Nanobody design against an Hpt domain-containing protein

Target, an Hpt domain-containing protein from Gammaproteobacteria: MDANMMIMSSDSDKPIDISDPFARQLMARYLQRRDADISALRNALKETEFEKIRITGHNMFGSGAAYGLDEISRLGQNIEDAAEEGDSARLTGLISDLEHYLKALKIV

Starting nanobody, numbered sequentially rather than by an antibody scheme: QVQLVESGGGLVQPGGSLRLSCAASGFTFILGVSGWYRQAPGKQRELVARFKPGIRTDYADSVKGRFTISGDNAKNTVYLQMNSLKPEDTAVYYCNAHGITDPDTDAVENYWGQGTQVTVSS

Predicted structure:
């Protein structure tokens, strides 16, 4: 309970306010690729393509922090770990968490 | 090629202030997460402060309220204002940038400066 309240107060809940137009475009393109990842991950899970899921998770893990989006890196690491174990139930939840995170991001 | 150059280190008395600067070439700070790390003799390098303007700012607990990270986009420079300095802040301070190298892929790189010495001693 209290841990969830601490998570809800994290920097991941703050609006994204990038004033530079080029940097805003880069963020938007990055987030579009993560949106495409939702469908790709669900399809790969349906086909039990765990290596493809692992690679996608690894790439999210490696890139999220550079965009200032530590939650994407955290989800990527968890997705990579769950894919290595073939844990379909955990992956279903993690993909849903990623989708909800992306929908909750506010770009001002 | 990317180059990060720190300046502003030196010797200061306890309670004093210093302002570190990190100027970049070949990299634009607004395109990445940038920050400051420090390494005291015999210790591991540790995070001091990092930020991505408009998204996040993080400080080590030991420096909160005393240190402020900021940037100047026009000068492509990141600063660390260090107030109320303590002997425990004595270290080499390194500028770090972690950012996008190819916007069409998820490729990123991690860049480091050469370091600037900060010594807090009476």
């Amino acid at each position: 309970m209290d841990a969830n309240m601490m998570i809800m107060s994290s920097d991941s809940d703050k609006p994204i306010d990038i004033s530079d137009p080029f940097a805003r475009q880069l963020m938007a393109r990055y987030l579009q690729r993560r949106d495409a990842d939702i469908s790709a991950l669900r399809n790969a899970l349906k086909e039990t393509e765990f290596e493809k899921i692992r690679i996608t998770g690894h790439n999210m893990f490696g890139s999220g922090a550079a965009y200032g989006l530590d939650e994407i890196s955290r989800l990527g690491q968890n997705i990579e770990d769950a894919a290595e174990e073939g844990d379909s139930a955990r992956l279903t939840g993690l993909i849903s968490d990623l989708e909800h995170y992306l929908k909750a991001l506010k770009i001002v | 090629q990317v180059q990060l150059v720190e300046s502003g280190g030196g010797l200061v008395q306890p309670g004093g202030s210093l302002r570190l600067s990190c100027a970049a070439s070949g990299f634009t700070f607004i395109l990445g997460v940038s920050g400051w790390y420090r390494q005291a003799p015999g210790k591991q390098r540790e995070l001091v402060a990092r930020f991505k303007p408009g998204i996040r700012t993080d400080y080590a607990d030991s420096v909160k309220g005393r240190f402020t990270i900021s940037g100047d986009n026009a000068k492509n420079t990141v600063y660390l204002q260090m107030n109320s300095l303590k002997p425990e802040d004595t270290a080499v301070y390194y500028c770090n940038a972690h950012g996008i190298t190819d916007p069409d892929t998820d490729a990123v790189e991690n860049y480091w400066g050469q370091g600037t010495q900060v010594t807090v001693s009476s």

All structures here are predictions, and every effect on binding is computed from them, not measured.

Round 1. The nanobody takes I30L+G54A+T105D. I30 in CDR1 grazes target A23, while the backbones of G54 in CDR2 and T105 in CDR3 hydrogen-bond to target D17 and R33, respectively. The model finds the variant less likely to bind and cannot place it reliably. Alanine may hinder a backbone shape that glycine allows, but no mutation is isolated.

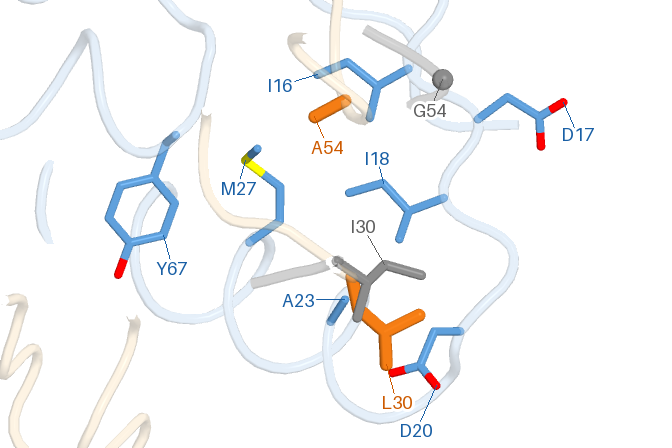
G54A and I30L near target D17 and A23, with the variant laid onto the earlier pose, old side chains gray, new ones orange and target residues blue. The close-ups each come from a single predicted structure, whose polar contacts are dashed; the discussion ignores those that don't recur across predictions.

Round 2. In V33I+K52T+H98Y, V33 (CDR1) and H98 (CDR3) both start against target A66, and K52 (CDR2) brushes target G68. Binding is less likely by the model, so the starting design remains the incumbent. The pose is uncertain, leaving crowding around A66 as only a guess.

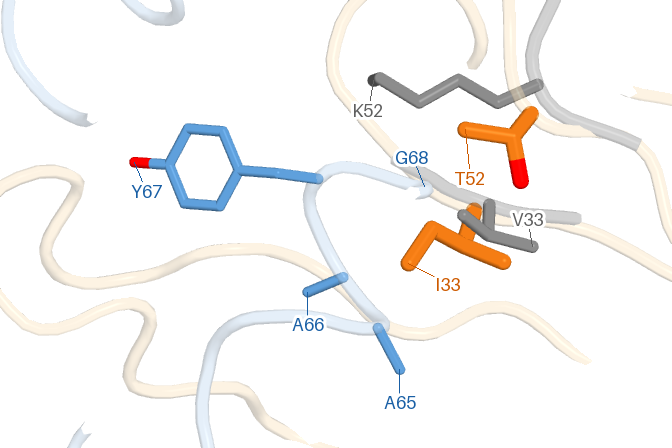
V33I and K52T near target A66 and G68, with the variant laid onto the earlier pose.

Round 3. G99I replaces a CDR3 glycine that has no lasting target contact. This variant is more likely to bind, by the model, and becomes the incumbent. I99 makes no lasting contact either, but binder I100 now meets target A66, and binder D106 hydrogen-bonds to target Y67. The branched side chain may help indirectly by restricting the loop's shape.

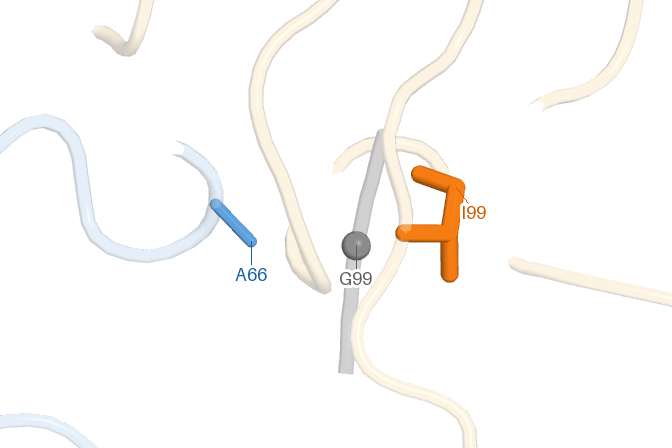
G99I with target A66.

Round 4. V33W+D58E alters the valine resting on target A66 and a CDR2 aspartate near the like-charged target D70. The model rates binding far less likely, and the pair is dropped. No dependable pose emerges. Tryptophan may be too large for the site, and glutamate keeps the negative charge.

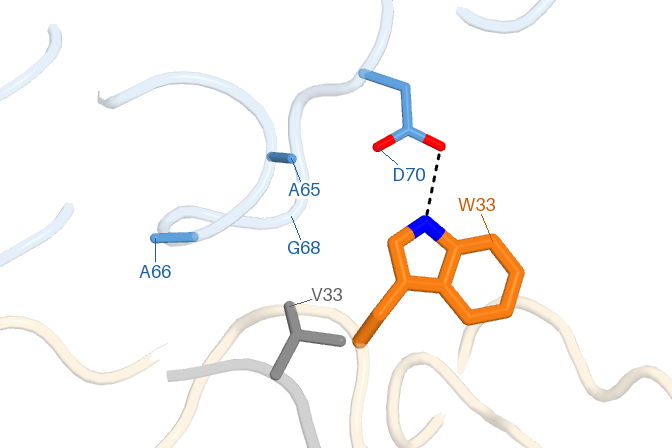
V33W near target A65, A66 and G68.

Round 5. Next is K52R+I55T+P103S. K52 lies against target Y67, and I55 in CDR2 against target I18 and G68. P103 in CDR3 touches target L26 and accepts a backbone hydrogen bond from target R33. The variant is far less likely to bind, by the model, and is discarded. Its placement is unresolved, though threonine and serine plausibly give up useful nonpolar surface.

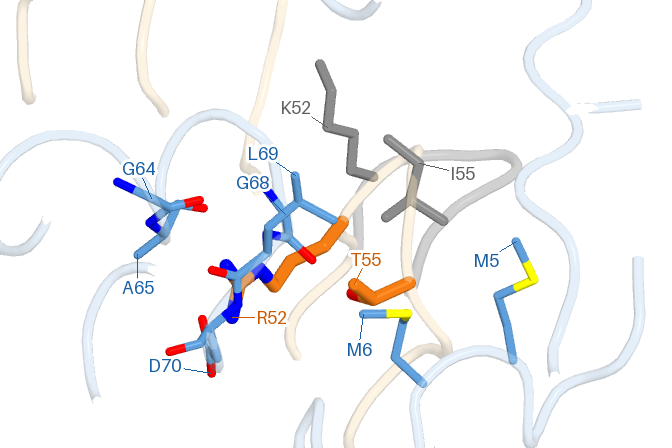
I55T and K52R near target A65, G68 and L69, with the variant laid onto the earlier pose.

Round 6. L31T+D104N changes a CDR1 leucine touching target F22 and a CDR3 aspartate salt-bridged to target R29. Predicted binding becomes less likely, and the incumbent stays. The model settles on no pose. Losing either the hydrophobic contact or the charge pair could be responsible.

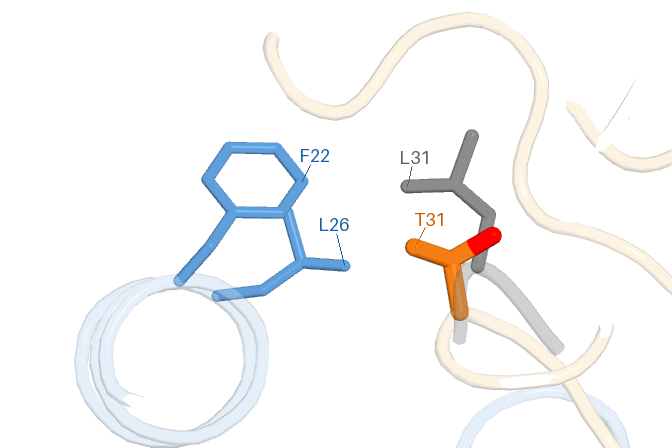
L31T near target F22 and L26.

Round 7. G32S adds a small polar side chain to CDR1, where the glycine just reaches target A66. By the model, the variant is less likely to bind, so glycine is kept. S32 still only skims A66. Binder L31 gains contact with target A23, but binder D106 loses its hydrogen bond to target Y67, suggesting that even a small addition disturbs the neighboring loop.

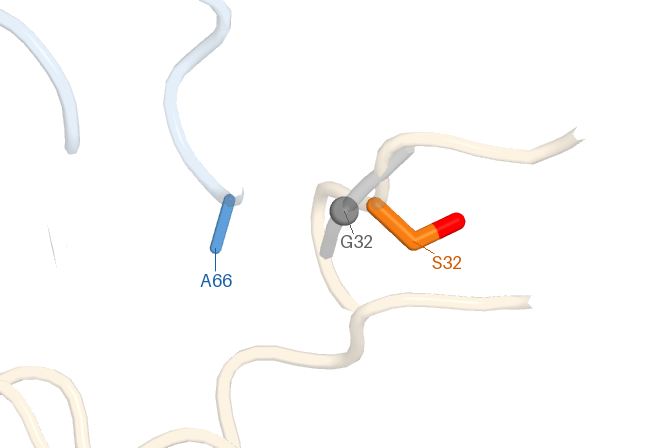
G32S beside target A66.

Round 8. V33W+A107G pairs the valine on target A66 with a CDR3 alanine that has no persistent contact. The model judges binding far less likely, and neither mutation is kept. The pose is again uncertain. Tryptophan has now fared badly with different partners, which points to excess bulk at 33 without proving it.

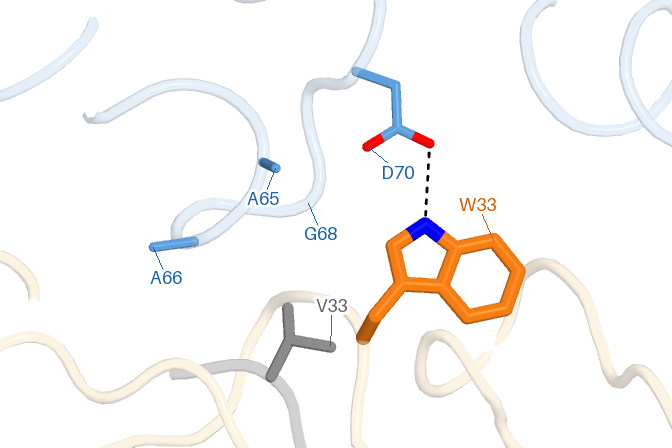
V33W near target A66, G68 and D70.

Round 9. I55R+H98Y replaces the isoleucine against target I18 and G68 and the histidine against target A65 and A66. The model finds binding more likely, making this the incumbent. The nanobody shifts: R55 only grazes target D17 and S19, while Y98 covers the same alanines. Binder V33 gains a backbone hydrogen bond with target A66, and binder P53 meets target Y67. The gain may come from this repositioning, and it shows that H98Y, also present in round 2, can be accommodated.

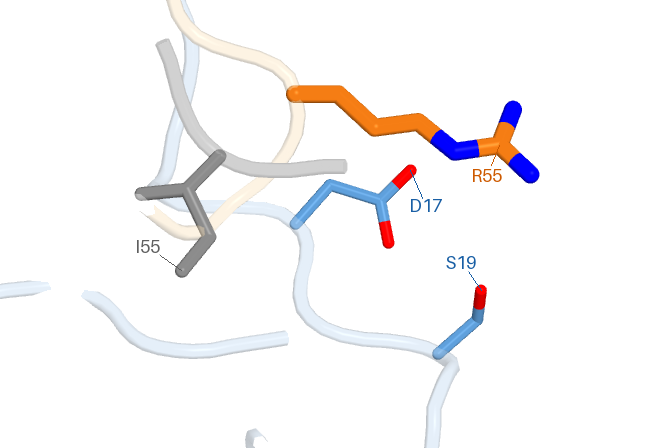
I55R near target D17 and S19, with the old binder laid onto the new pose.

Round 10. Y98M+I100V changes the tyrosine over target A65 and A66 and the CDR3 isoleucine touching target L26 and Y67. Binding is more likely by the model, and both mutations carry forward. M98 still covers the alanines, and V100 keeps only Y67. Binder I30 and L31 now meet target A23, and L31 also reaches L26, although V33 loses its backbone hydrogen bond. A smaller residue at 100 may let CDR1 approach, but its effect cannot be separated from that of M98.

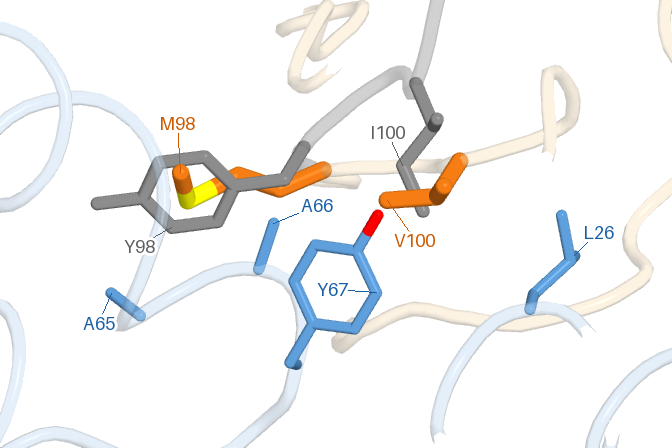
I100V and Y98M with target L26, A65, A66 and Y67.

Round 11. The mutations are R55V+R56I+M98Y. R55 has no stable contact by now, R56 in CDR2 touches target I16 and hydrogen-bonds to the backbone of target G68, and M98 sits on target A65 and A66. The resulting design is more likely to bind, by the model, and takes over as incumbent. In a shifted pose, V55 nestles against target I18, M27 and G68, I56 rests on G68, and Y98 adds a hydrogen bond to the backbone of target G62. Binder G54 regains its backbone bond with target D17 and binder D106 its bond to target Y67, while binder I30 loosens its hold. Compact nonpolar side chains probably suit this hydrophobic patch, though the credit is shared.

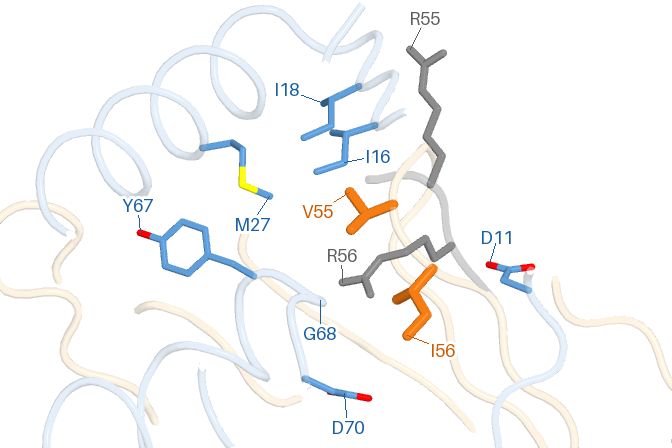
R55V and R56I near target I16, I18, M27 and G68, with the old binder laid onto the new pose.

Round 12. G32L puts a larger, nonpolar residue in place of the glycine skimming target A66. The model makes the variant far less likely to bind, and it is set aside. L32 reaches target A23 and Y67, but the pose moves, separating binder K52 from Y67, G54 from target D17 and V55 from target I18. Together with G32S, this suggests that a side chain here costs better contacts elsewhere.

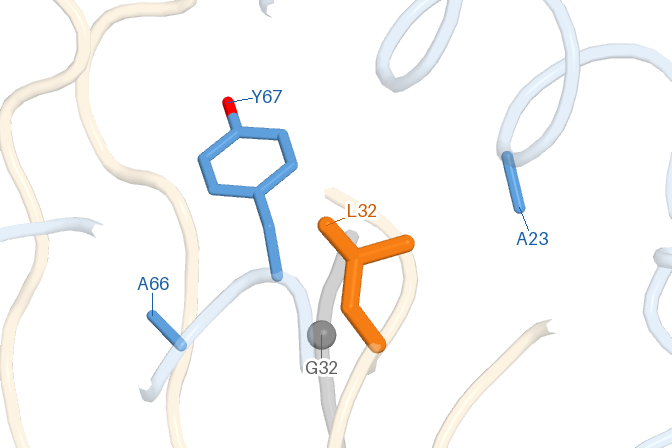
G32L with target A23, A66 and Y67.

Round 13. In I30S+V55F+T57K, I30 starts in light contact with target D20, F22 and A23, and V55 against target I18, M27 and G68. The backbone of T57 in CDR2 hydrogen-bonds to target D11. Predicted binding is far less likely, so the incumbent holds. The nanobody moves, S30 and K57 have no lasting contacts, and F55 merely brushes target S19. A new salt bridge from binder K52 to D11 does not compensate. The ring may not fit where valine did.

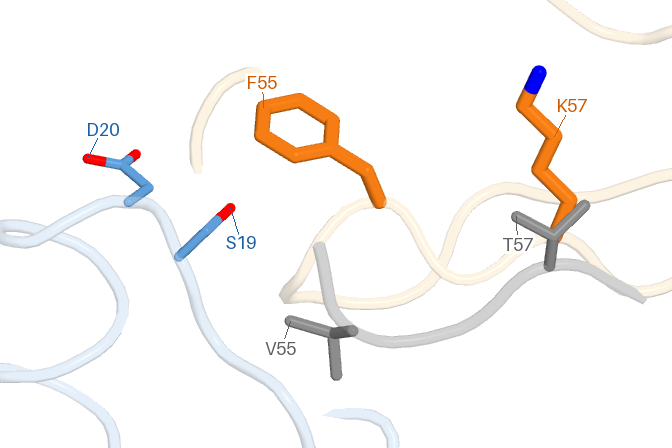
V55F and T57K with target S19 and D20, the old binder laid onto the new pose.

Round 14. T57S+Y59P+Y98I alters the threonine bonded to target D11, a CDR2 tyrosine with no regular contact, and the tyrosine engaging target G62, A65 and A66. By the model, binding is far less likely, and the set is rejected. No trustworthy pose results. Isoleucine cannot supply tyrosine's hydrogen bond, and proline may distort the backbone at 59.

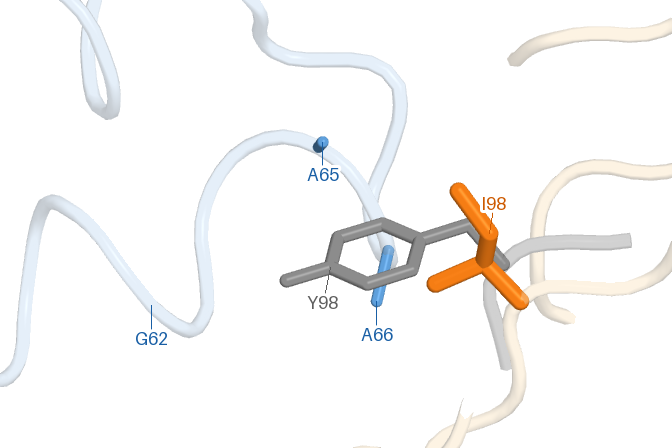
Y98I near target G62, A65 and A66.

Round 15. V55W enlarges the residue seated against target I18, M27 and G68. The variant comes out far less likely to bind in the model, and valine stays. W55 lies against target I16, G68 and L69 and hydrogen-bonds to the G68 backbone, but leaves I18 and M27. Binder V33 also loses target A66. As with phenylalanine, the ring seems unable to occupy valine's site.

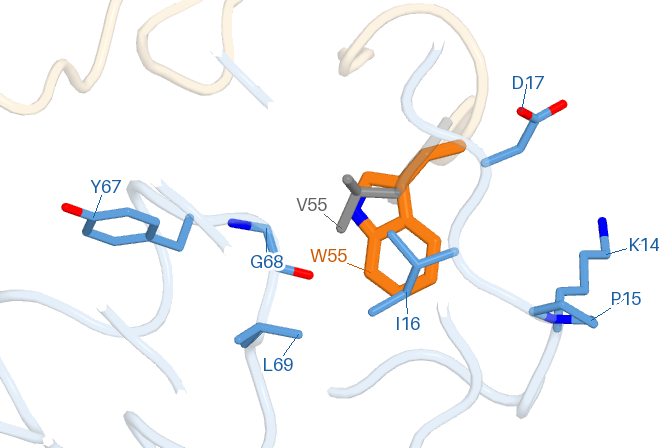
V55W with target I16, G68 and L69.

Round 16. G54Y replaces the glycine whose backbone pairs with that of target D17. The model considers binding far less likely, leaving the incumbent unchanged. Y54 touches target I16 and G68 and hydrogen-bonds to the G68 backbone, but the D17 bond is gone and binder D106 no longer leans on target Y67. Glycine probably permits a close backbone approach that side-chain contacts do not replace.

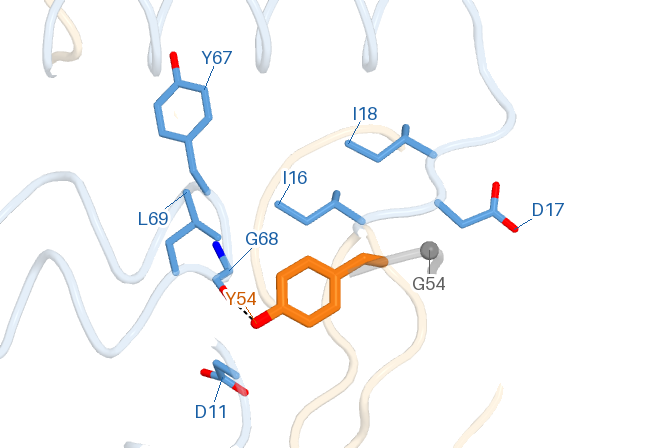
G54Y with target I16, D17 and G68.

Round 17. I56K+Y98R puts positive charges in place of the isoleucine on target G68 and the tyrosine at target G62, A65 and A66. This pair is far less likely to bind, by the model, and is not kept. K56 retains G68 and forms a salt bridge with target D70. R98 covers the alanines but lacks the G62 bond. Since earlier incumbents had arginine at 56, the charge against a nonpolar surface at 98 is the likelier problem.

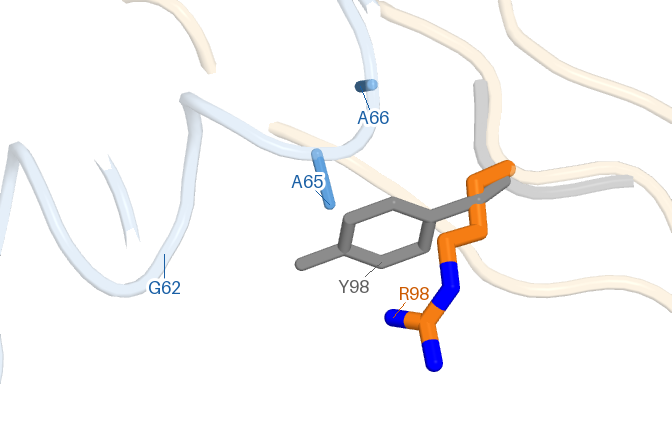
Y98R near target G62, A65 and A66.

Round 18. K52L+G54N+T57Y changes the CDR2 residues that contact target Y67, D17 and D11, respectively. The model finds binding far less likely, and the incumbent stands. With no reliable pose the cause is unclear, although the result fits the other replacements of G54.

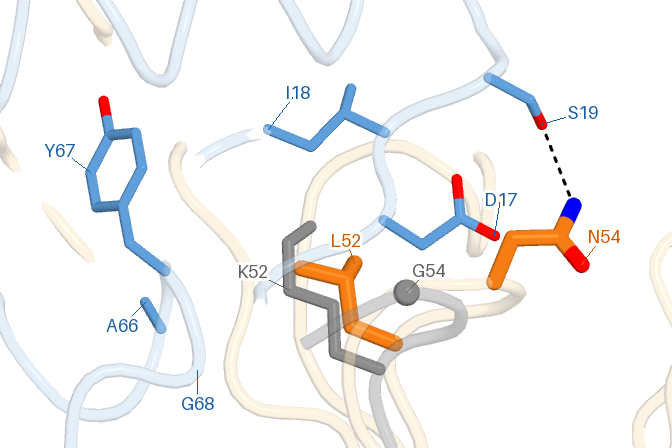
G54N and K52L near target D17, I18 and Y67.

The best design overall comes from round 11 and carries I55V+R56I+H98Y+G99I+I100V. By the model, it is far more likely to bind than the start, and its interface is confidently predicted.

Final nanobody: QVQLVESGGGLVQPGGSLRLSCAASGFTFILGVSGWYRQAPGKQRELVARFKPGVITDYADSVKGRFTISGDNAKNTVYLQMNSLKPEDTAVYYCNAYIVTDPDTDAVENYWGQGTQVTVSS

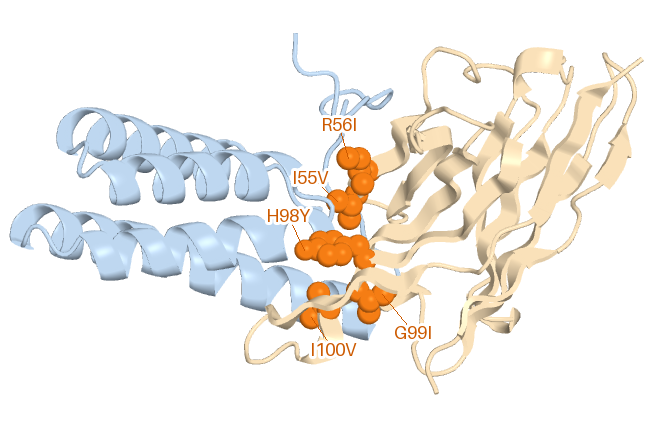
The final complex, with the target pale blue, the binder pale orange and side chains that differ from the start as orange spheres.

The predictions favor a close, largely nonpolar fit around target A65 through G68. Binder V33 rests on A66, V100 and K52 on Y67, and I56 on G68. At binder 98, tyrosine covers A65 and A66 while bonding to the G62 backbone, and methionine is also accommodated. A compact valine at binder 55 fits target I18, M27 and G68, and isoleucine at 99 appears to support CDR3 indirectly.

Polar contacts surround this patch. Binder G54 and T57 use their backbones to reach target D17 and D11, and binder R50 pairs with target D70. In CDR3, P103 meets target L26 and R33, D104 pairs with target R29, and D106 engages target Y30, R33, R34 and Y67. These charges suit their partners, although none is tested alone.

The predictions favor keeping glycine at binder 32 and 54 and avoiding large aromatic rings at 55. Less certainly, because these mutations come in combinations, they also disfavor extra bulk at 33, arginine at 98 and loss of the charge at 104.